Researcher: The target is citrate lyase acyl carrier protein from Sporomusaceae, or possibly one domain of it: MVLQTTAQAGTLESSDVMITVSPLPAGSGVEMELTSVVMKQYGEQIRSLMLEMLQEAQLTDVKLLVNDRGALECTLRARLTTALRRSCDEA

The starting nanobody is: QVQLQESGGGLVQAGGSLRLSCAASGSSETILTMGWYRQAPGKQREFVAISGTHRNNYAGSVKGRFTISRDNAKNTVYLQMNSLEPEDTAVYYCNVITTRKNYWGQGTQVTVSA

Structure prediction before any mutation:
Amino acid sequence: MVLQTTAQAGTLESSDVMITVSPLPAGSGVEMELTSVVMKQYGEQIRSLMLEMLQEAQLTDVKLLVNDRGALECTLRARLTTALRRSCDEA
Amino acid sequence: QVQLQESGGGLVQAGGSLRLSCAASGSSETILTMGWYRQAPGKQREFVAISGTHRNNYAGSVKGRFTISRDNAKNTVYLQMNSLEPEDTAVYYCNVITTRKNYWGQGTQVTVSA
Repeated sequence: MVLQTTAQAGTLESSDVMITVSPLPAGSGVEMELTSVVMKQYGEQIRSLMLEMLQEAQLTDVKLLVNDRGALECTLRARLTTALRRSCDEA
Repeated sequence: QVQLQESGGGLVQAGGSLRLSCAASGSSETILTMGWYRQAPGKQREFVAISGTHRNNYAGSVKGRFTISRDNAKNTVYLQMNSLEPEDTAVYYCNVITTRKNYWGQGTQVTVSA
């Protein structure tokens, strides 16, 4: 998977998450900014899930902005998947 | 704060082997991923390998020759480099991502002579 452009998925509504994904120059590694209404309780788990999904996609030089409003794991997965596809499609 | 201590670099002939180590120390942060990048002279830094919670990933150019492993009791990641080629010559950087931050090591030189 090769990211082409900054892309976004999701909303800032209750129980949703807004995820923005941007390609970074080669060698930058993964950079993530996480804001969550449940940061104290689930921040580590959310961050771990995002990193696992990037590793599964073999993405190594990526910036994520994750603004979580209490999304379930299935919603987190769906929004990141959509954002990644939009970044690849250049549309 | 997390501190990274890299070791194991050096000079080796083509076909040889080296093992790099990177130990992470410090309090209060849970380590999520540990990995290696490298930078050859005149080139951009590039991904080599990463050890995550459930899987390891490798750059295509090193797959089958390099093996990443982790000792969670020591918070140490290793890169076993076999069948080294002159194009593997680079500074190798440890990269550690925790629950809080992304950390980079100072780098260790690996030189592979023909």

Modeller: All the structures and binding effects here come from computation, and none has been measured.

Researcher: Numbering sequentially along each chain, what does the swap H54K in the nanobody's CDR2 do?

Modeller: It makes a better predicted binder. Histidine rests against E52 on a target helix, and lysine keeps that contact while adding a salt bridge. The binder's neighbouring R55 also gains a salt bridge to target E56. Lysine is more reliably charged than histidine, which probably suits this acidic patch. This variant becomes the working design, the baseline for comparison until something improves on it.

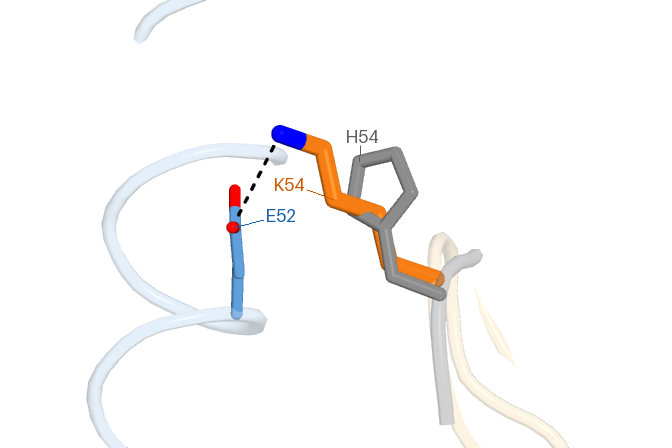
H54K beside target E52, with the old side chain in gray, the new one in orange and target residues in blue. In every panel, a dashed line is a polar contact in that particular model; only those that persist from model to model count as bonds in the text.

Researcher: What about R55A, next door?

Modeller: Predicted affinity is far lower. The arginine lies against target Q55 and E56 and pairs with the charge of E56. Alanine preserves only the hydrogen bond from the binder's backbone to Q55, so the long, charged side chain appears to supply much of this position's value. We keep R55.

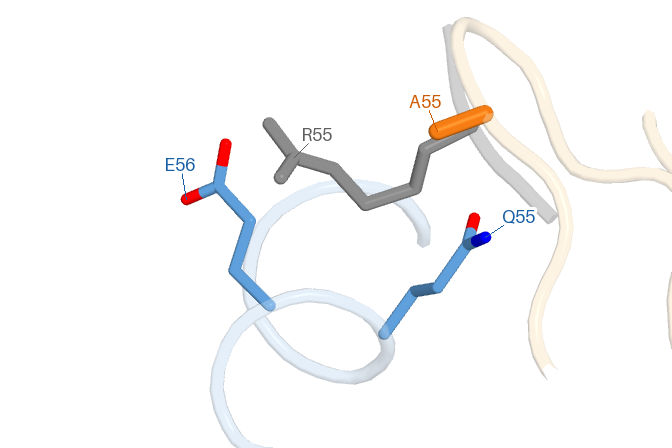
R55A with target Q55 and E56.

Researcher: How does N57Y fare, also in CDR2?

Modeller: That variant is a much poorer predicted binder. Asparagine touches target Q55 and hydrogen bonds to its backbone. With tyrosine, the complex has no reliable modelled arrangement, so I can't describe new contacts. A large ring may not fit where a compact amide does. N57 stays.

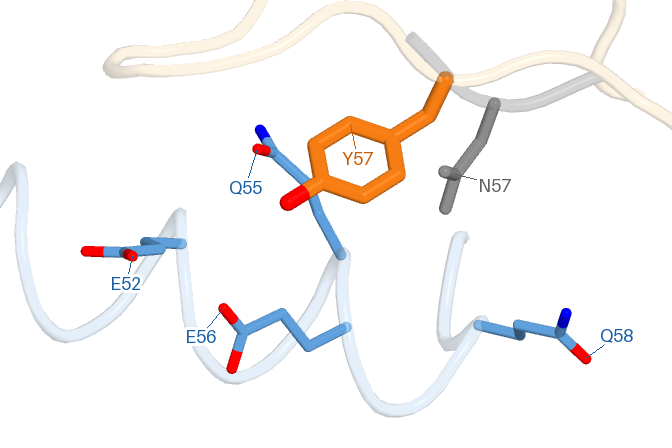
N57Y with target E52, Q55, E56 and Q58.

Researcher: And T53S, in the same loop?

Modeller: Predicted affinity is higher. Threonine only grazes target S48, E52 and Q55, and serine, one methyl group smaller, still brushes S48 and Q55. Such faint contacts don't explain the gain, although losing the branch might let the loop settle more easily. The working design now carries H54K+T53S.

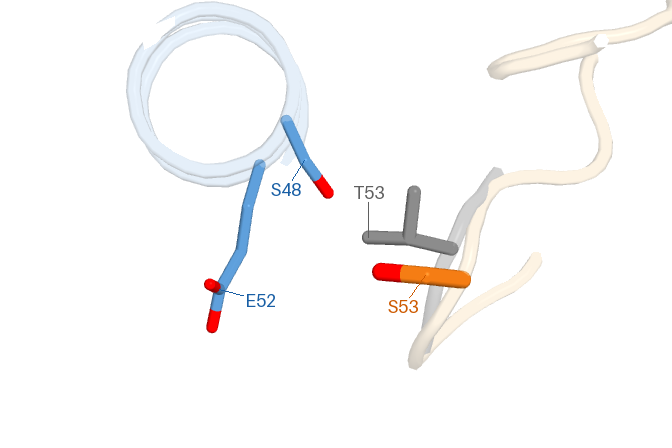
T53S with target S48 and E52.

Researcher: What happens with the same kind of swap in CDR3, T98S?

Modeller: Predicted affinity is about the same. Threonine has no consistent contact with the target here, while the serine variant forms a hydrogen bond from its backbone to target R47. That extra bond brings no evident benefit, and the swap is not kept.

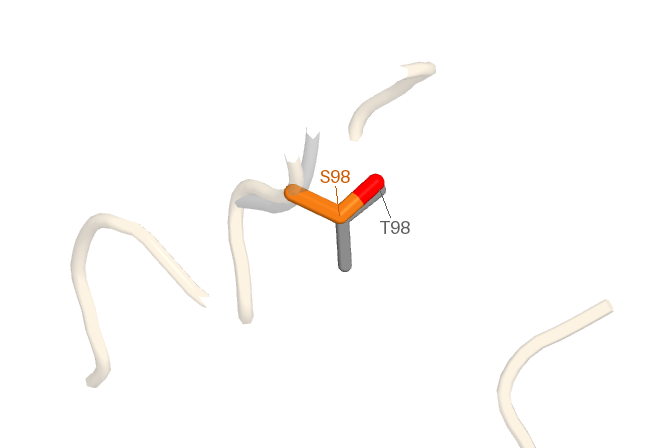
T98S, with no target residue near enough to be drawn.

Researcher: In CDR1, what does T30E give?

Modeller: A far poorer predicted binder. Threonine sits against E44 on the target helix. Glutamate puts a second negative charge close to that one, and repulsion between them is the likely cause. The working design keeps its neutral T30.

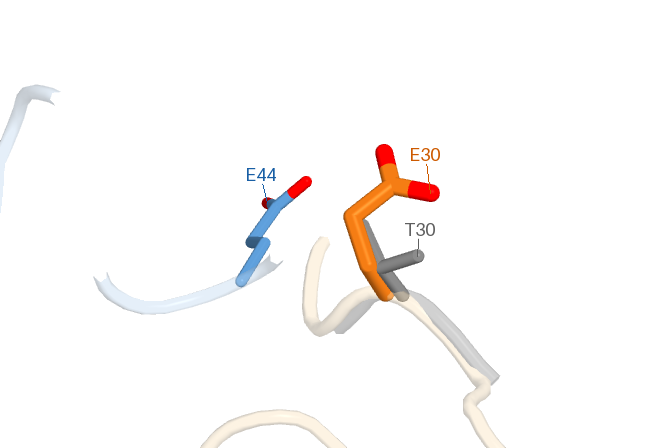
T30E beside target E44.

Researcher: Further along CDR1, how about L32F?

Modeller: Predicted affinity falls sharply. Leucine nestles against target R47 and L51, where the arginine's carbon chain and the other leucine offer a greasy surface. Phenylalanine is hydrophobic too, but it yields no trustworthy model of the complex. I suspect its larger, rigid ring is the wrong shape for the space. L32 remains.

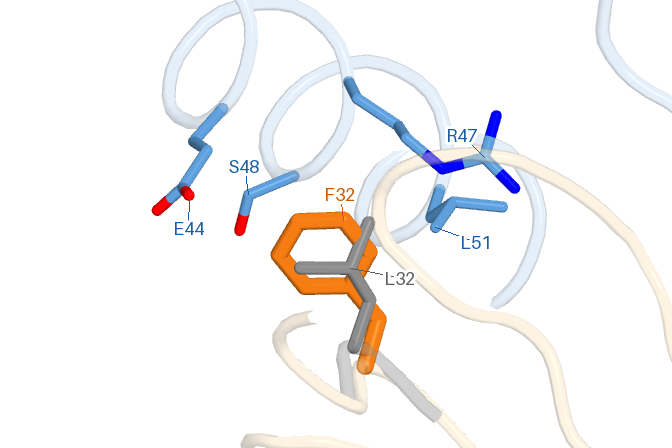
L32F with target E44, R47, S48 and L51.

Researcher: What is the result of T99S in CDR3?

Modeller: The variant is a better predicted binder. Serine does what threonine does, touching target E44 and hydrogen bonding through its own backbone to target R47. The differences appear in the binder's CDR1, where T30 gains a hydrogen bond to E44 and L32 gains contact with target S48. Removing a methyl group may let both loops sit closer to the helix. The working design becomes H54K+T53S+T99S.

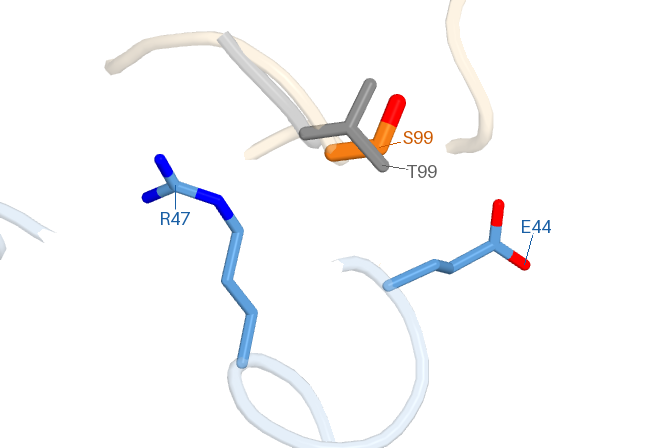
T99S with target E44 and R47.

Researcher: Back in CDR2, what about N57R?

Modeller: Its predicted affinity is much lower. Arginine retains the asparagine's hydrogen bond to the backbone of target Q55, and adds contact with Q55 and Q58. But the binder's R55 loses its backbone hydrogen bond to Q55 and its packing against Q55 and E56. The new side chain seems to gain at its neighbour's expense. Together with the tyrosine result, this suggests little tolerance for bulk at 57, so asparagine stays.

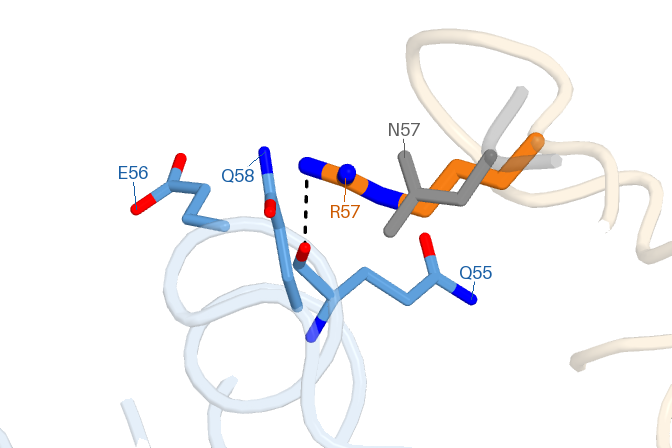
N57R with target Q55, E56 and Q58.

Researcher: And N56H, between those two binder residues?

Modeller: It is neither a better nor a poorer predicted binder to any clear degree. Asparagine and histidine both make only glancing contact with target Q55, so the side chain probably contributes little to the interface. The working design is unchanged.

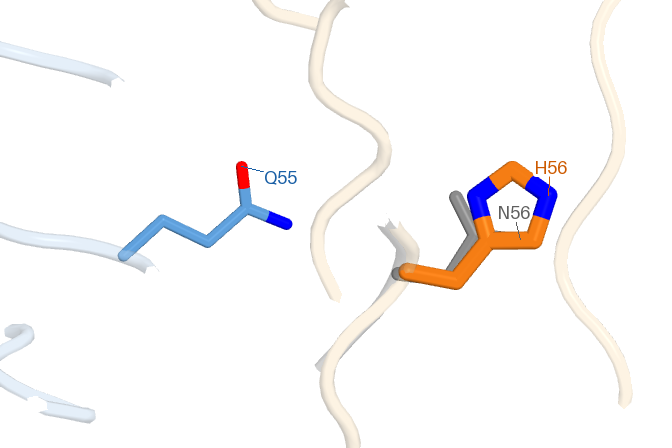
N56H near target Q55.

Researcher: What does T98S do now that the binder has serine at 99?

Modeller: Predicted affinity again hardly moves. In this background, threonine and serine each just skim target R47. The methyl group that matters at 99 seems unimportant one residue earlier, and we stay with T98.

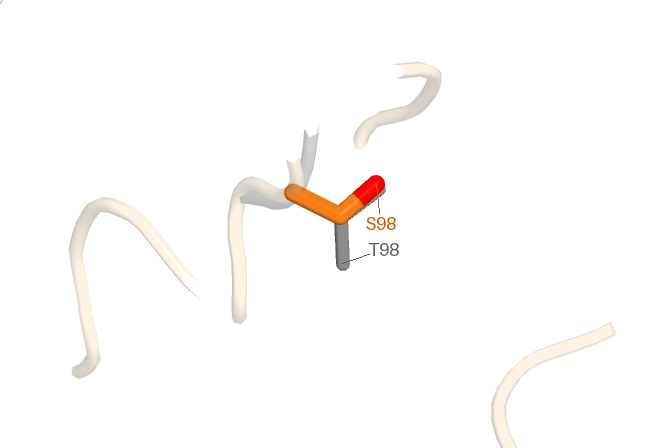
T98S, shown without target residues because none lies close enough.

Researcher: How does R55P turn out in CDR2?

Modeller: It is a poorer predicted binder. Proline keeps the backbone hydrogen bond to target Q55 but gives up the arginine's packing against Q55 and E56. The binder's K54 picks up contact with both, plus a backbone hydrogen bond to Q55, while its I50 loses touch with Q55. Lysine partly standing in for arginine may explain why the penalty is milder than with alanine, though the backgrounds differ. R55 is retained.

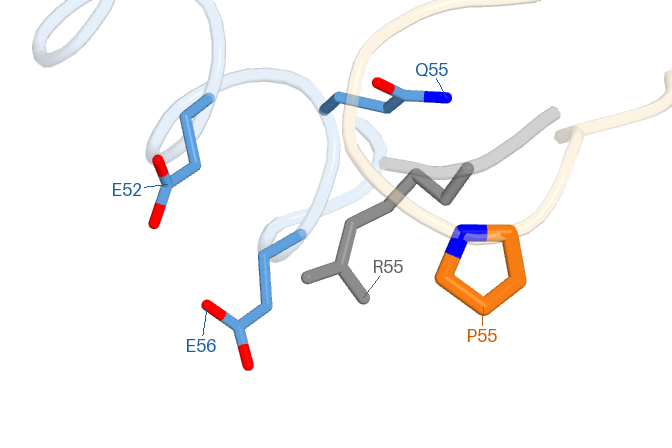
R55P with target E52, Q55 and E56.

Researcher: What about N102W, toward the end of CDR3?

Modeller: Predicted affinity drops a long way. Asparagine hydrogen bonds to the backbone of V30, on a target strand. The tryptophan variant can't be placed on the target with confidence, so any reason is tentative, but a bulky double ring is an unlikely substitute for a small amide next to a backbone. We keep N102.

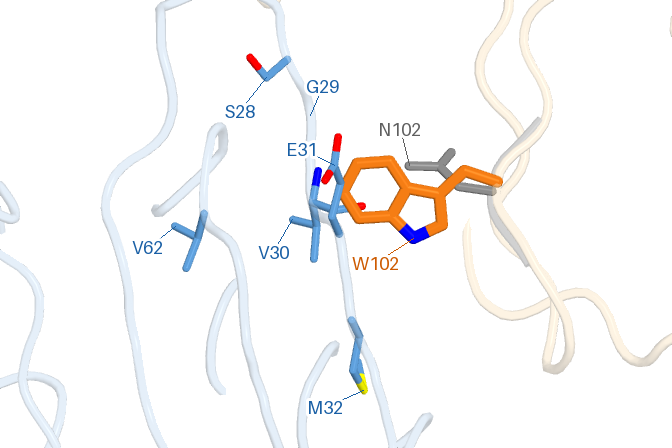
N102W laid onto the earlier design's pose, with target S28, G29, V30, E31, M32 and V62.

Researcher: And I50S, at the start of CDR2?

Modeller: That gives a much poorer predicted binder. Isoleucine presses against target Q55, and serine exchanges this packing for a hydrogen bond to the same residue. The binder's T33 also loses contact with target L51. Although glutamine is polar, covering it with a nonpolar side chain is apparently worth more here than the new bond. I50 stays.

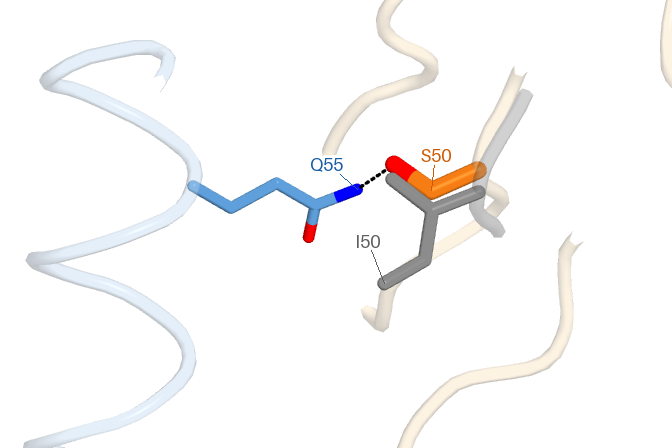
I50S beside target Q55.

Researcher: What does a negative charge do in that loop, with N56E?

Modeller: Predicted affinity is essentially unchanged. Like asparagine, glutamate scarcely reaches target Q55. The same charge is costly at binder position 30, right beside a target glutamate, but here it probably sits too far out of the interface to matter. The swap is not carried forward.

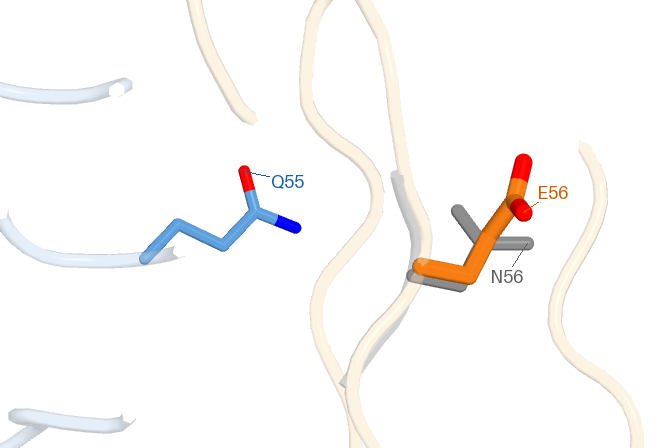
N56E near target Q55.

Researcher: Returning to CDR3, how does S99W do?

Modeller: The variant is a far poorer predicted binder. Tryptophan keeps serine's contact with target E44 and the backbone hydrogen bond to target R47, yet the binder's T33 comes away from target L51. Local contacts only partly account for so large a loss. The ring may disturb how neighbouring CDR1 sits on the helix. Serine stays.

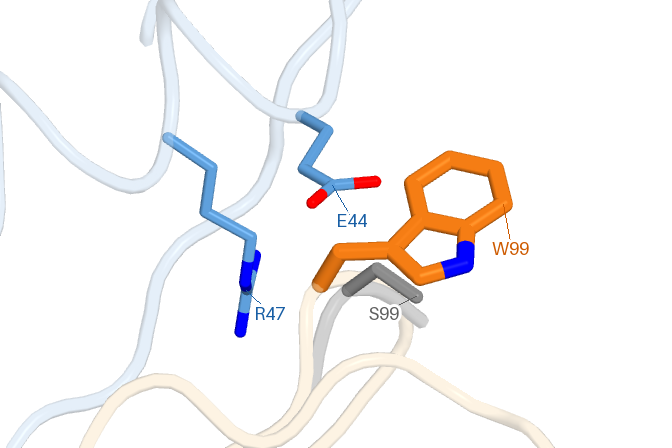
S99W with target E44 and R47.

Researcher: What about L32W in CDR1?

Modeller: Predicted affinity is far lower. In the working design, leucine fits against target R47, S48 and L51, whereas tryptophan leaves no dependable picture of the complex. Both aromatic swaps here have that effect, which suggests a space suited to leucine's size and shape. L32 is kept.

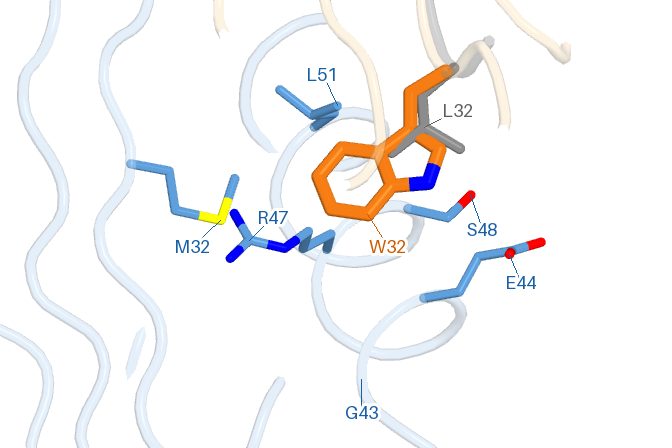
L32W laid onto the earlier design's pose, with target M32, G43, E44, R47, S48 and L51.

Researcher: And S99R in CDR3?

Modeller: It too is a much poorer predicted binder. Arginine might be expected to pair with target E44, but it loses serine's contact there and keeps only the backbone hydrogen bond to target R47. Elsewhere, binder L32, T33 and R55 lose their packing against target S48, L51 and E56, respectively. The nearby positive charge of R47 may not help, but size is the explanation that also fits threonine and tryptophan. We keep S99.

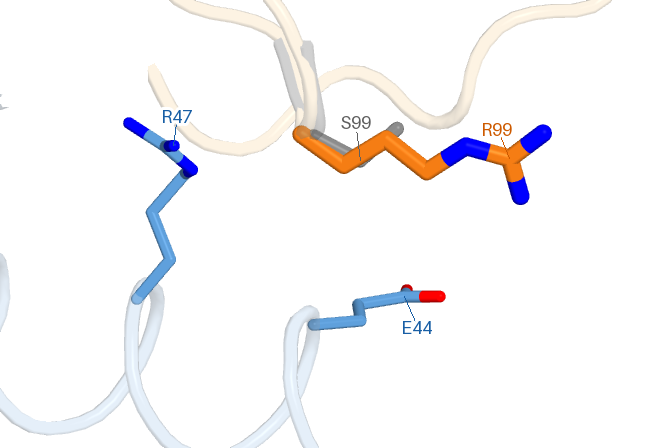
S99R with target E44 and R47.

Researcher: What comes of I50G in CDR2?

Modeller: Much lower predicted affinity. Glycine makes a backbone hydrogen bond to target Q55 but has no side chain to replace isoleucine's packing, and the binder's R55 loses contact with target E56. As with serine, a new hydrogen bond seems unable to make up for the missing bulk. The working design keeps I50.

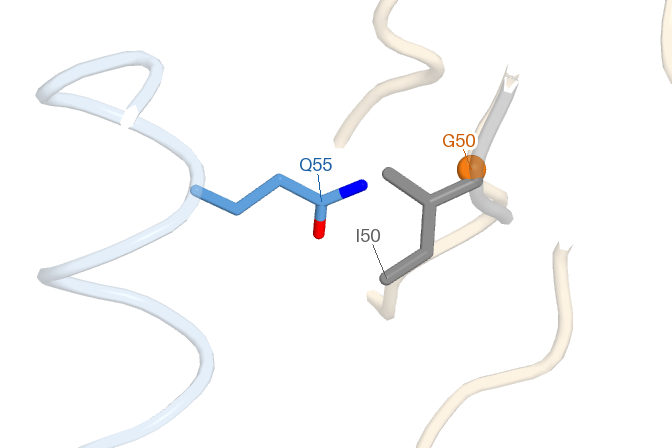
I50G beside target Q55.

Researcher: Which design comes out best overall?

Modeller: The one carrying H54K+T53S+T99S. It is a far better predicted binder than the starting nanobody, and its interface is modelled with confidence. Its sequence is: QVQLQESGGGLVQAGGSLRLSCAASGSSETILTMGWYRQAPGKQREFVAISGSKRNNYAGSVKGRFTISRDNAKNTVYLQMNSLEPEDTAVYYCNVITSRKNYWGQGTQVTVSA

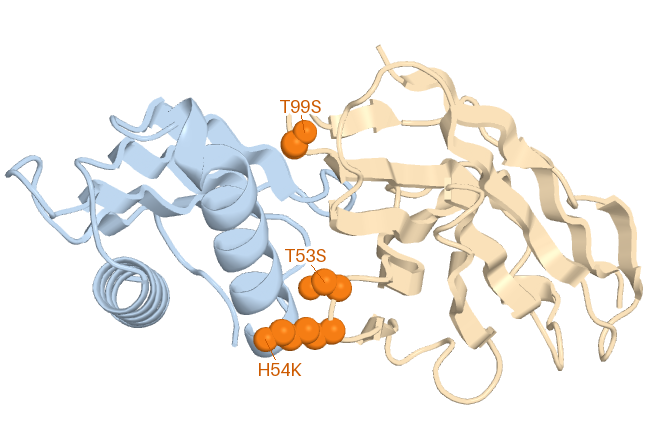
The whole final complex, with the target in pale blue, the binder in pale orange and the side chains that differ from the start as orange spheres.

Researcher: So what does this target want from a binder?

Modeller: The predictions favor a close fit along the target helix from E44 to E56. At the E44 end, they favor a neutral threonine at binder position 30 and a small serine at 99. In the middle, binder L32, T33 and I97 cover target L51, with leucine preferred to aromatic rings at 32. Around target Q55, they favor isoleucine's nonpolar bulk at 50 and a compact asparagine at 57. Long, positive side chains suit the acidic end: binder K54 forms a salt bridge with target E52, and R55 lies along Q55 and E56, though its own salt bridge does not persist in the final model. Serine is preferred at 53, for reasons the contacts leave unclear.

Away from the helix, the predictions favor keeping binder N102 bonded to the backbone of target V30. The framework residues Y37, R45 and F47 meet the target loops at G27, G29 and T60, but no variant tests their importance. Binder positions 56 and 98 tolerate the swaps tried, without gain.

The predictions argue against an acidic residue at binder position 30, large side chains at 32, 57, 99 or 102, and shortening I50 or R55. Here an added hydrogen bond or contact is no predicted benefit if it costs the packing already in place.